The target was a two-component system response regulator: MFEKKPVVGCVKKTVLVVDDEPDILTTVSEILEMNDYIVFTARNGNECLEKLEDLTPDLILLDVMMPGITTKEILDEMDQDEKLEKTKVIFLTAVGLTEAEKEHLLARKHVVDFIQKPFDVDDLIKRIKSAVG

The starting binder was a 118-residue nanobody: QVQLQESGGGLVQPGGSLRLSCAASGSISSFSKVGWYRQVPGKERELVATILVSGSTIFADSARGRFTISRGNAKNTVYLQMNNLKPEDTAVYYCWSRDLDDLSAETWGQGTQVTVSS

Backbone model:
């Protein structure tokens, strides 16, 4: 059963939202904050990596960007950083991924789910709760 | 220390069906991913199907439309229903999981042989 609020005595989970669309960053941040998540944002892969130097989020919502070199670089850095060993990634993408593309990305240990934009708010929260609580 | 035990493999004629079972030592809700890989001798293991932590399923192209993956009534069981089997489906099938709270922890079962022979 998913809940909008953390269990009494639990620390709120931290989510880093990475997307180059300002409206997505604003909308997703508002939704997550209303559901008791602590939210940070990054507008691109470089900002994401900069924030990960000091931030250890529970979850990254990561836009699948073409050409995927930035996405690959982020995942490679996470694989090498012990502080991020428990950090999970859900891709949030405007383009429908083929099953083969999903299969390829799922080979990365941090990747746990995919959400296609435009998203249903209840589905977004359900998937995030399944990943981090 | 998660353990995975496969069963249900065997010899079947083309066009036949088999149902593979994977029993985990703990609840499958503790996995970020759980599913099936297969291996033909001399080739790398390849994904067949997986269930994500959200309950969503992903299938390799070779399995889509012919295979289904499901959770059992027991919280520790995953099934792979294989229909319309072809000789190219002949392989050792492995149950595989990745832990949700320790993403470096993956577990493989011992494998079960599926042979499709005309």
């Amino acid at each position: 059963m998913f809940e909008k609020k953390p269990v009494v005595g639990c620390v709120k989970k931290t989510v880093l939202v990475v997307d180059d669309e300002p409206d997505i960053l604003t909308t997703v941040s508002e939704i997550l904050e209303m559901n008791d998540y602590i939210v940070f944002t990054a507008r691109n892969g470089n900002e994401c990596l900069e924030k990960l130097e000091d931030l250890t989020p529970d979850l990254i919502l990561l836009d699948v960007m073409m050409p995927g070199i930035t996405t690959k670089e982020i995942l490679d850095e996470m694989d090498q950083d012990e502080k991020l060993e428990k950090t999970k990634v859900i891709f949030l993408t405007a383009v429908g991924l083929t099953e083969a593309e999903k299969e390829h990305l799922l080979a990365r240990k941090h990747v746990v789910d995919f959400i296609q934009k435009p998203f249903d708010v209840d589905d977004l929260i359900k998937r995030i709760k399944s990943a981090v609580g | 220390q998660v353990q995975l035990q496969e069963s249900g493999g065997g010899l079947v004629q083309p066009g036949g069906s088999l149902r593979l079972s994977c029993a985990a030592s703990g609840s499958i809700s503790s996995f970020s991913k759980v599913g099936w890989y297969r291996q033909v001798p001399g080739k790398e293991r390849e994904l067949v199907a997986t269930i994500l932590v959200s309950g969503s399923t992903i299938f390799a192209d070779s399995a889509r439309g012919r295979f289904t993956i499901s959770r059992g009534n027991a919280k520790n069981t995953v099934y792979l229903q294989m229909n319309n089997l072809k000789p190219e489906d002949t392989a050792v099938y492995y149950c595989w999981s990745r832990d949700l709270d320790d993403l470096s922890a993956e577990t493989w079962g011992q494998g079960t042989q599926v042979t499709v022979s005309s």

Let's get oriented, numbering each chain sequentially rather than by antibody convention. The site spanned the target helix carrying L106, the following loop and strand around D113, and nearby K88, R127 and S130. From the binder's CDR1, K33 hydrogen-bonded to the backbone of target L106, R108 and V111. CDR2 lay against target L106, D113 and R127, while CDR3 met target K86, K88 and K109. Every structure and outcome here was computed, and none was measured in a lab.

## Step 1: Three leucines

Scoring L to I at position 52, L to R at 100 and L to Q at 103 together suggested far poorer binding. Binder L52 had rested on target L106 and D113, and the other two leucines on the lysine-rich patch. The variant could not be placed reliably, and no single change could be blamed.

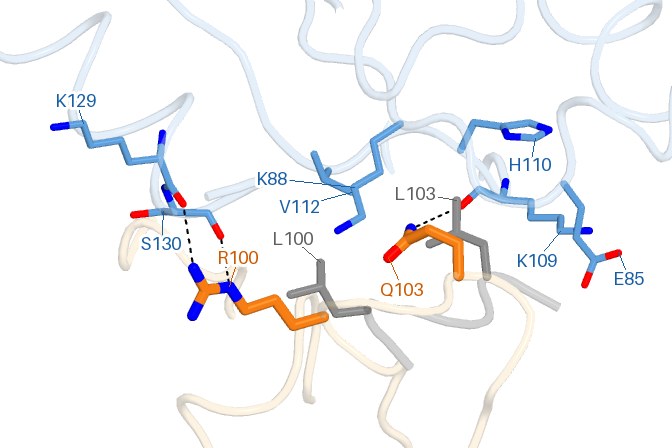
The changes to R100 and Q103 are shown near target K88, K109 and H110, with old side chains gray, new ones orange and target residues blue. The close-ups each come from a single predicted structure, whose polar contacts are dashed; some don't hold up in repeat predictions, and the text doesn't count them.

## Step 2: Position 100

According to the model, L to I at position 100 likely diminished binding. Leucine had packed against target K88 and hydrogen-bonded to it through its backbone. Isoleucine only grazed it, binder D101 lost its salt bridge to that lysine, and binder D102 came near the like-charged target E85. Branching closer to the backbone may have shifted the loop.

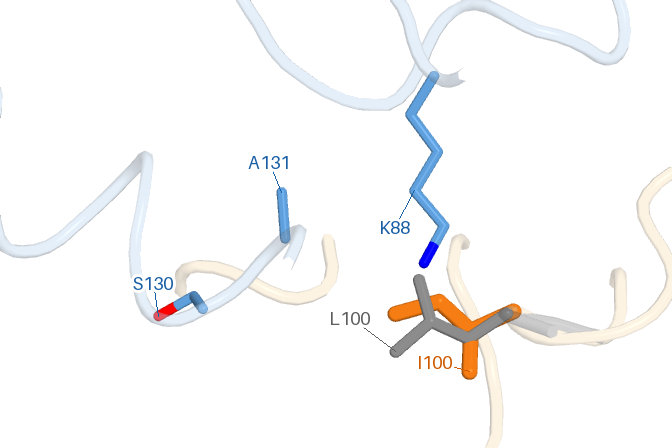
L to I at position 100 is shown beside target K88, S130 and A131.

## Step 3: Positions 58 and 59

Here I to V at position 58, with F to G at 59, raised predicted binding. Valine kept isoleucine's contacts with target K102 and L106. Where phenylalanine had only brushed target E99, glycine's backbone hydrogen-bonded to it. Perhaps less bulk let the chain settle against the helix, though the changes were never separated. Both entered the current lead.

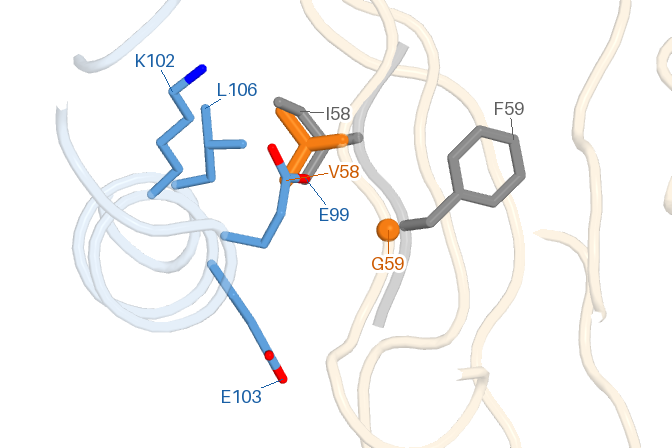
The changes to V58 and G59 appear with target E99, K102, E103 and L106.

## Step 4: Position 53

What was modeled next was V to N at position 53, and it appeared to enhance binding. Valine had touched target V112 and S130, while asparagine kept only S130. Elsewhere, binder V58 gained target E103, but some CDR2 packing on target F114 and R127 was lost. These contacts did not readily explain the gain. N53 was carried forward.

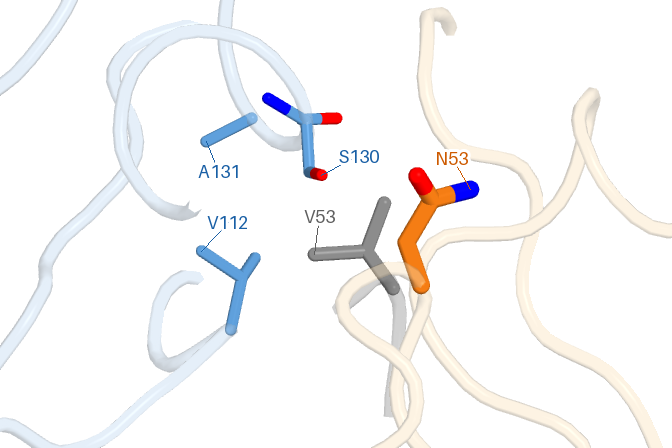
V to N at position 53 is shown with target V112, S130 and A131.

## Step 5: Positions 98 and 100

Scoring R to K at position 98 with L to R at 100 suggested much poorer binding than the current lead's. Binder K98 largely gave up arginine's packing on target K109. Binder R100 kept the backbone bond to target K88 and added a bond to target S130, but put a positive charge beside the lysine that leucine had packed against. Repulsion and lost packing may both have contributed.

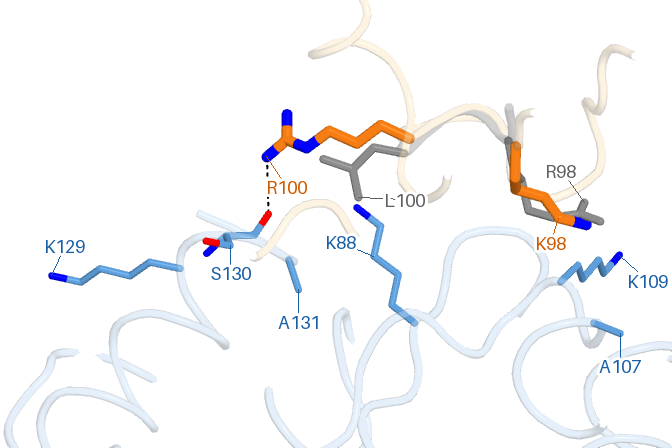
The changes to K98 and R100 appear with target K88, K109 and S130.

## Step 6: Position 32

By the model's account, S to Y at position 32 likely diminished binding sharply. Serine had skimmed target V112, and tyrosine packed against it, while the bridge from binder D101 to target K88 disappeared. The ring may have been too large for this spot, but the contacts left the size of the drop unexplained.

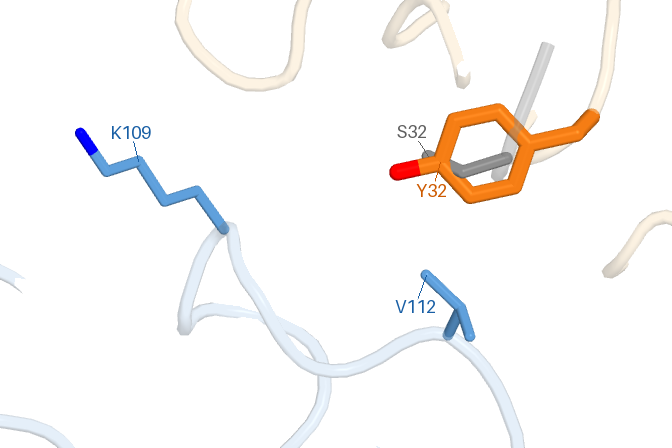
S to Y at position 32 is shown near target K109 and V112.

## Step 7: Position 54

Here S to R at position 54 greatly lowered predicted binding. Serine had hydrogen-bonded to target D113 and R127. Arginine lay against target D113 and bonded to target S130 instead, and binder S56 and K33 each lost a hydrogen bond. A long, positive side chain probably fitted poorly so near the target's arginine.

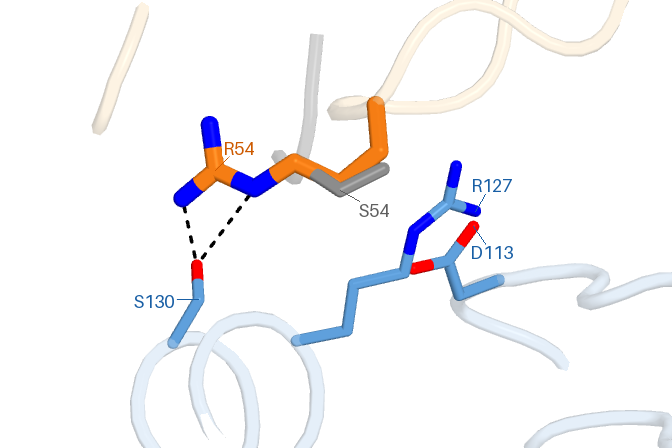
S to R at position 54 appears with target D113, R127 and S130.

## Step 8: Positions 56 and 98

Modeled in this case were S to D at position 56 and R to N at 98, which appeared to impair binding severely. Aspartate turned serine's hydrogen bond with target R127 into a salt bridge, but also sat near the negative target D113. Binder N98 scarcely reached target K109, where arginine had packed. Either cost might have outweighed the new bridge.

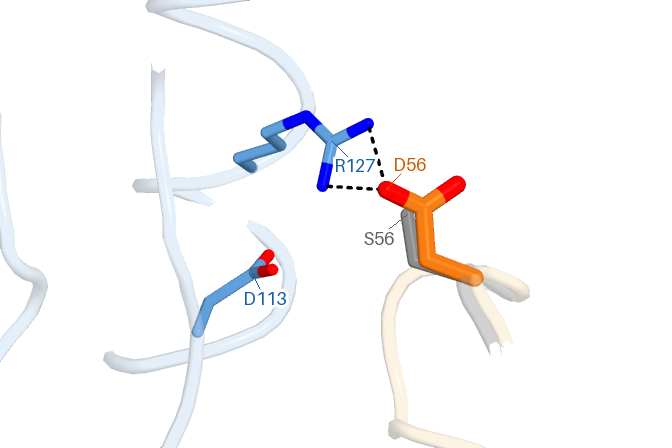
S to D at position 56 is shown with target D113 and R127.

## Step 9: Positions 32, 33 and 103

Scoring S to V at position 32, K to Y at 33 and L to D at 103 suggested far poorer binding. No dependable complex emerged, so we can only infer why. Tyrosine could hardly have reproduced lysine's three bonds to the target backbone, and aspartate removed a leucine that had lain along target K86, K88 and K109.

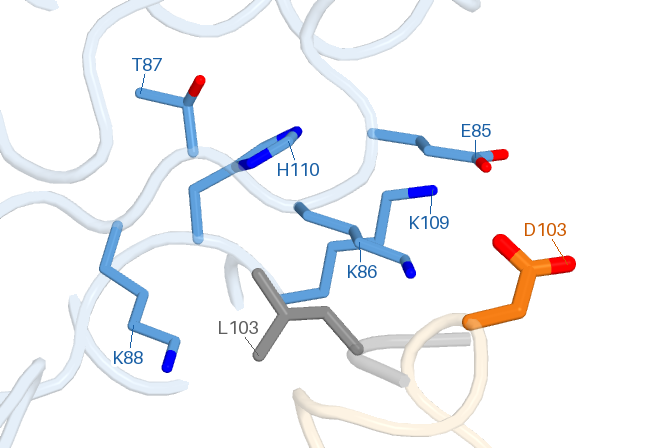
L to D at position 103, overlaid on the earlier design's pose, appears near target K86, K88 and K109.

## Step 10: Positions 54, 98 and 101

From what the model said, S to G at position 54, R to A at 98 and D to W at 101 likely diminished binding greatly. The old residues had supplied, respectively, hydrogen bonds to target D113 and R127, packing on target K109, and a bridge to target K88. The variant's placement was too uncertain to read new contacts or single out a cause.

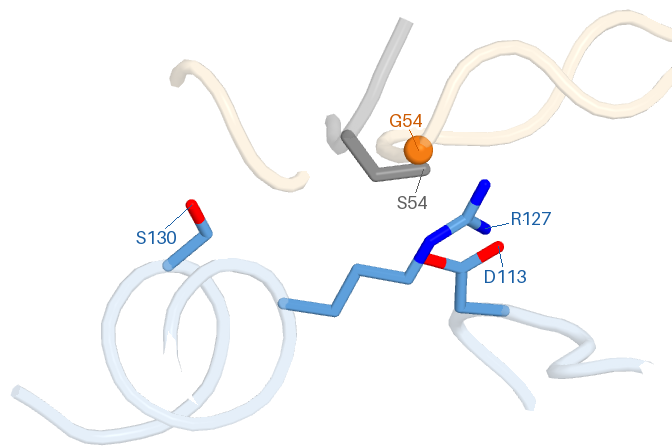
S to G at position 54 is shown with target D113, R127 and S130.

## Step 11: Positions 34, 52 and 54

Here V to I at position 34, L to F at 52 and S to G at 54 raised predicted binding. Position 34 made no stable target contact before or after. Phenylalanine kept leucine's contacts with target L106 and D113 and added L105, V112 and F114, plausibly covering this largely hydrophobic patch better.

Glycine traded serine's two hydrogen bonds for one from its backbone to target D113, and binder N53 gained a backbone-to-backbone bond with target V112. All three changes joined the current lead.

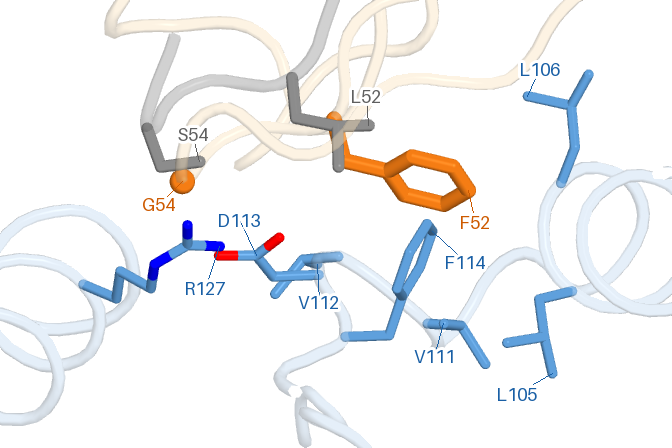
The changes to F52 and G54 appear with target L105, L106, V112, D113 and F114.

## Step 12: Position 54 again

Modeled next was G to S at position 54, and it appeared to impair binding. Serine regained its bonds to target D113 and R127, yet binder K33, L47 and T50 all lost their packing on target L106. Notice that this reversal isolated glycine's contribution. Having no side chain may have allowed a closer fit overall.

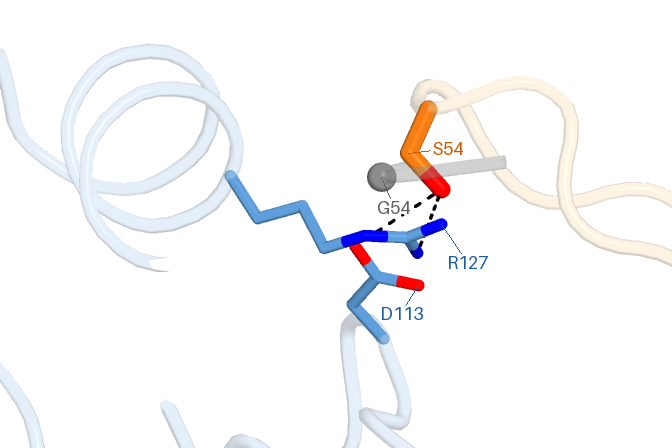
G to S at position 54 is shown beside target D113 and R127.

## Step 13: Positions 53 and 55

Scoring N to I at position 53 with G to W at 55 suggested much poorer binding. Isoleucine kept the backbone pairing with target V112 but lost asparagine's hydrogen bonds to target S130 and A131. Glycine had lightly touched target D113 and R127, whereas tryptophan found no lasting partner. Lost polar bonds, added bulk or both could have been responsible.

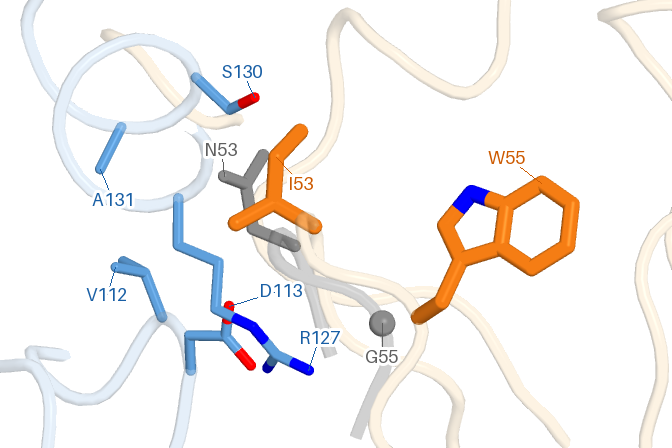
The changes to I53 and W55 appear with target V112, D113, R127, S130 and A131.

## Step 14: Position 53 again

In the model's view, N to D at position 53 likely diminished binding. Aspartate kept the same hydrogen-bond partners but stopped packing on target V112, and binder S104 lost its bond to target K109. A charge may have been harder to bury here than a neutral amide.

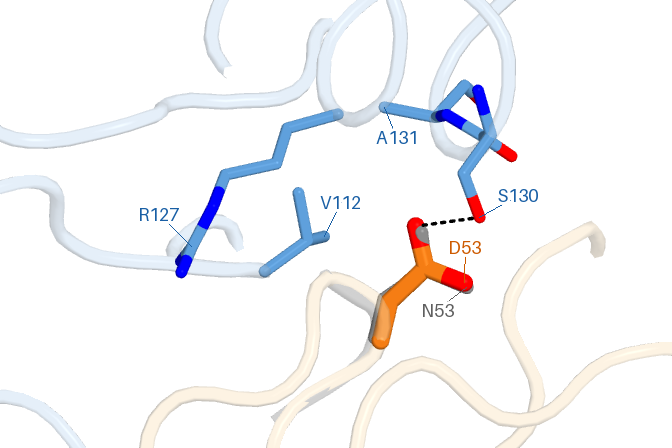
N to D at position 53 is shown with target V112, S130 and A131.

## Step 15: Position 101

Here D to K at position 101 kept predicted binding about steady. The salt bridge to target K88 vanished, and lysine merely brushed target K86. That bridge apparently contributed little, so its loss probably did not explain the earlier drops. The current lead kept D101.

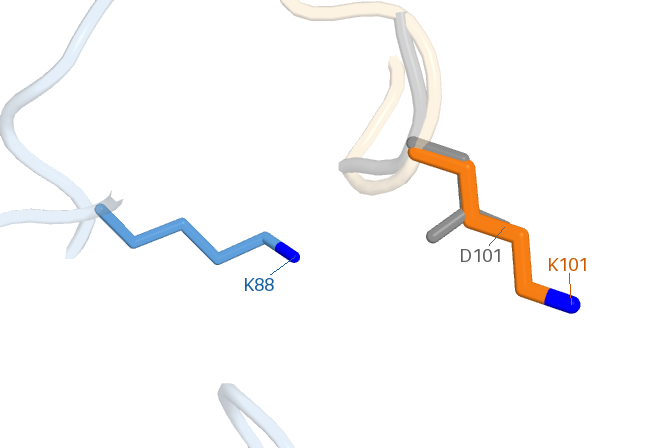
D to K at position 101 appears beside target K88.

## The resulting design

The best design came from step 11 and carried I34, F52, N53, G54, V58 and G59. Its interface was modeled confidently, and it was predicted to bind far better than the start.

Its sequence was: QVQLQESGGGLVQPGGSLRLSCAASGSISSFSKIGWYRQVPGKERELVATIFNGGSTVGADSARGRFTISRGNAKNTVYLQMNNLKPEDTAVYYCWSRDLDDLSAETWGQGTQVTVSS

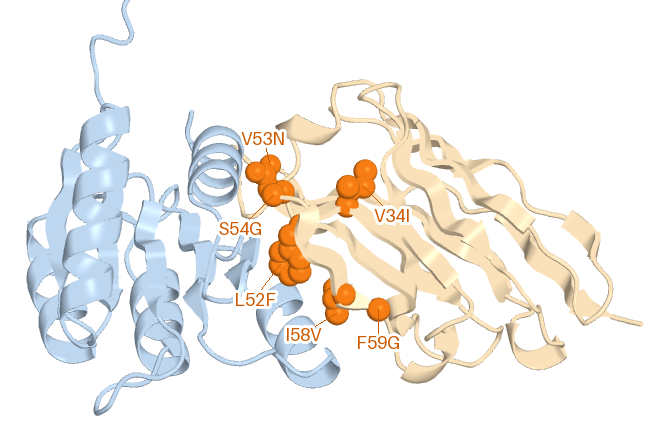
The whole final complex shows the target in pale blue and the binder in pale orange, with side chains that differ from the start as orange spheres.

So what did this target want? The predictions favored a close-fitting CDR2, with neutral, polar N53 against target V112 and S130, and glycine at 54 beside target D113. They also favored an aromatic residue at 52 over the patch around target L106, and small residues at 58 and 59, though these arrived only in combinations.

The favored designs retained K33 for bonding to the target backbone, S56 beside target R127, and R98, L100 and L103 for packing along the target's lysines. Position 101 tolerated a charge reversal. The predictions argued against bulk at 32 or 54, aspartate at 53 and isoleucine at 100, and, more tentatively, against placing like charges beside target K88 or D113.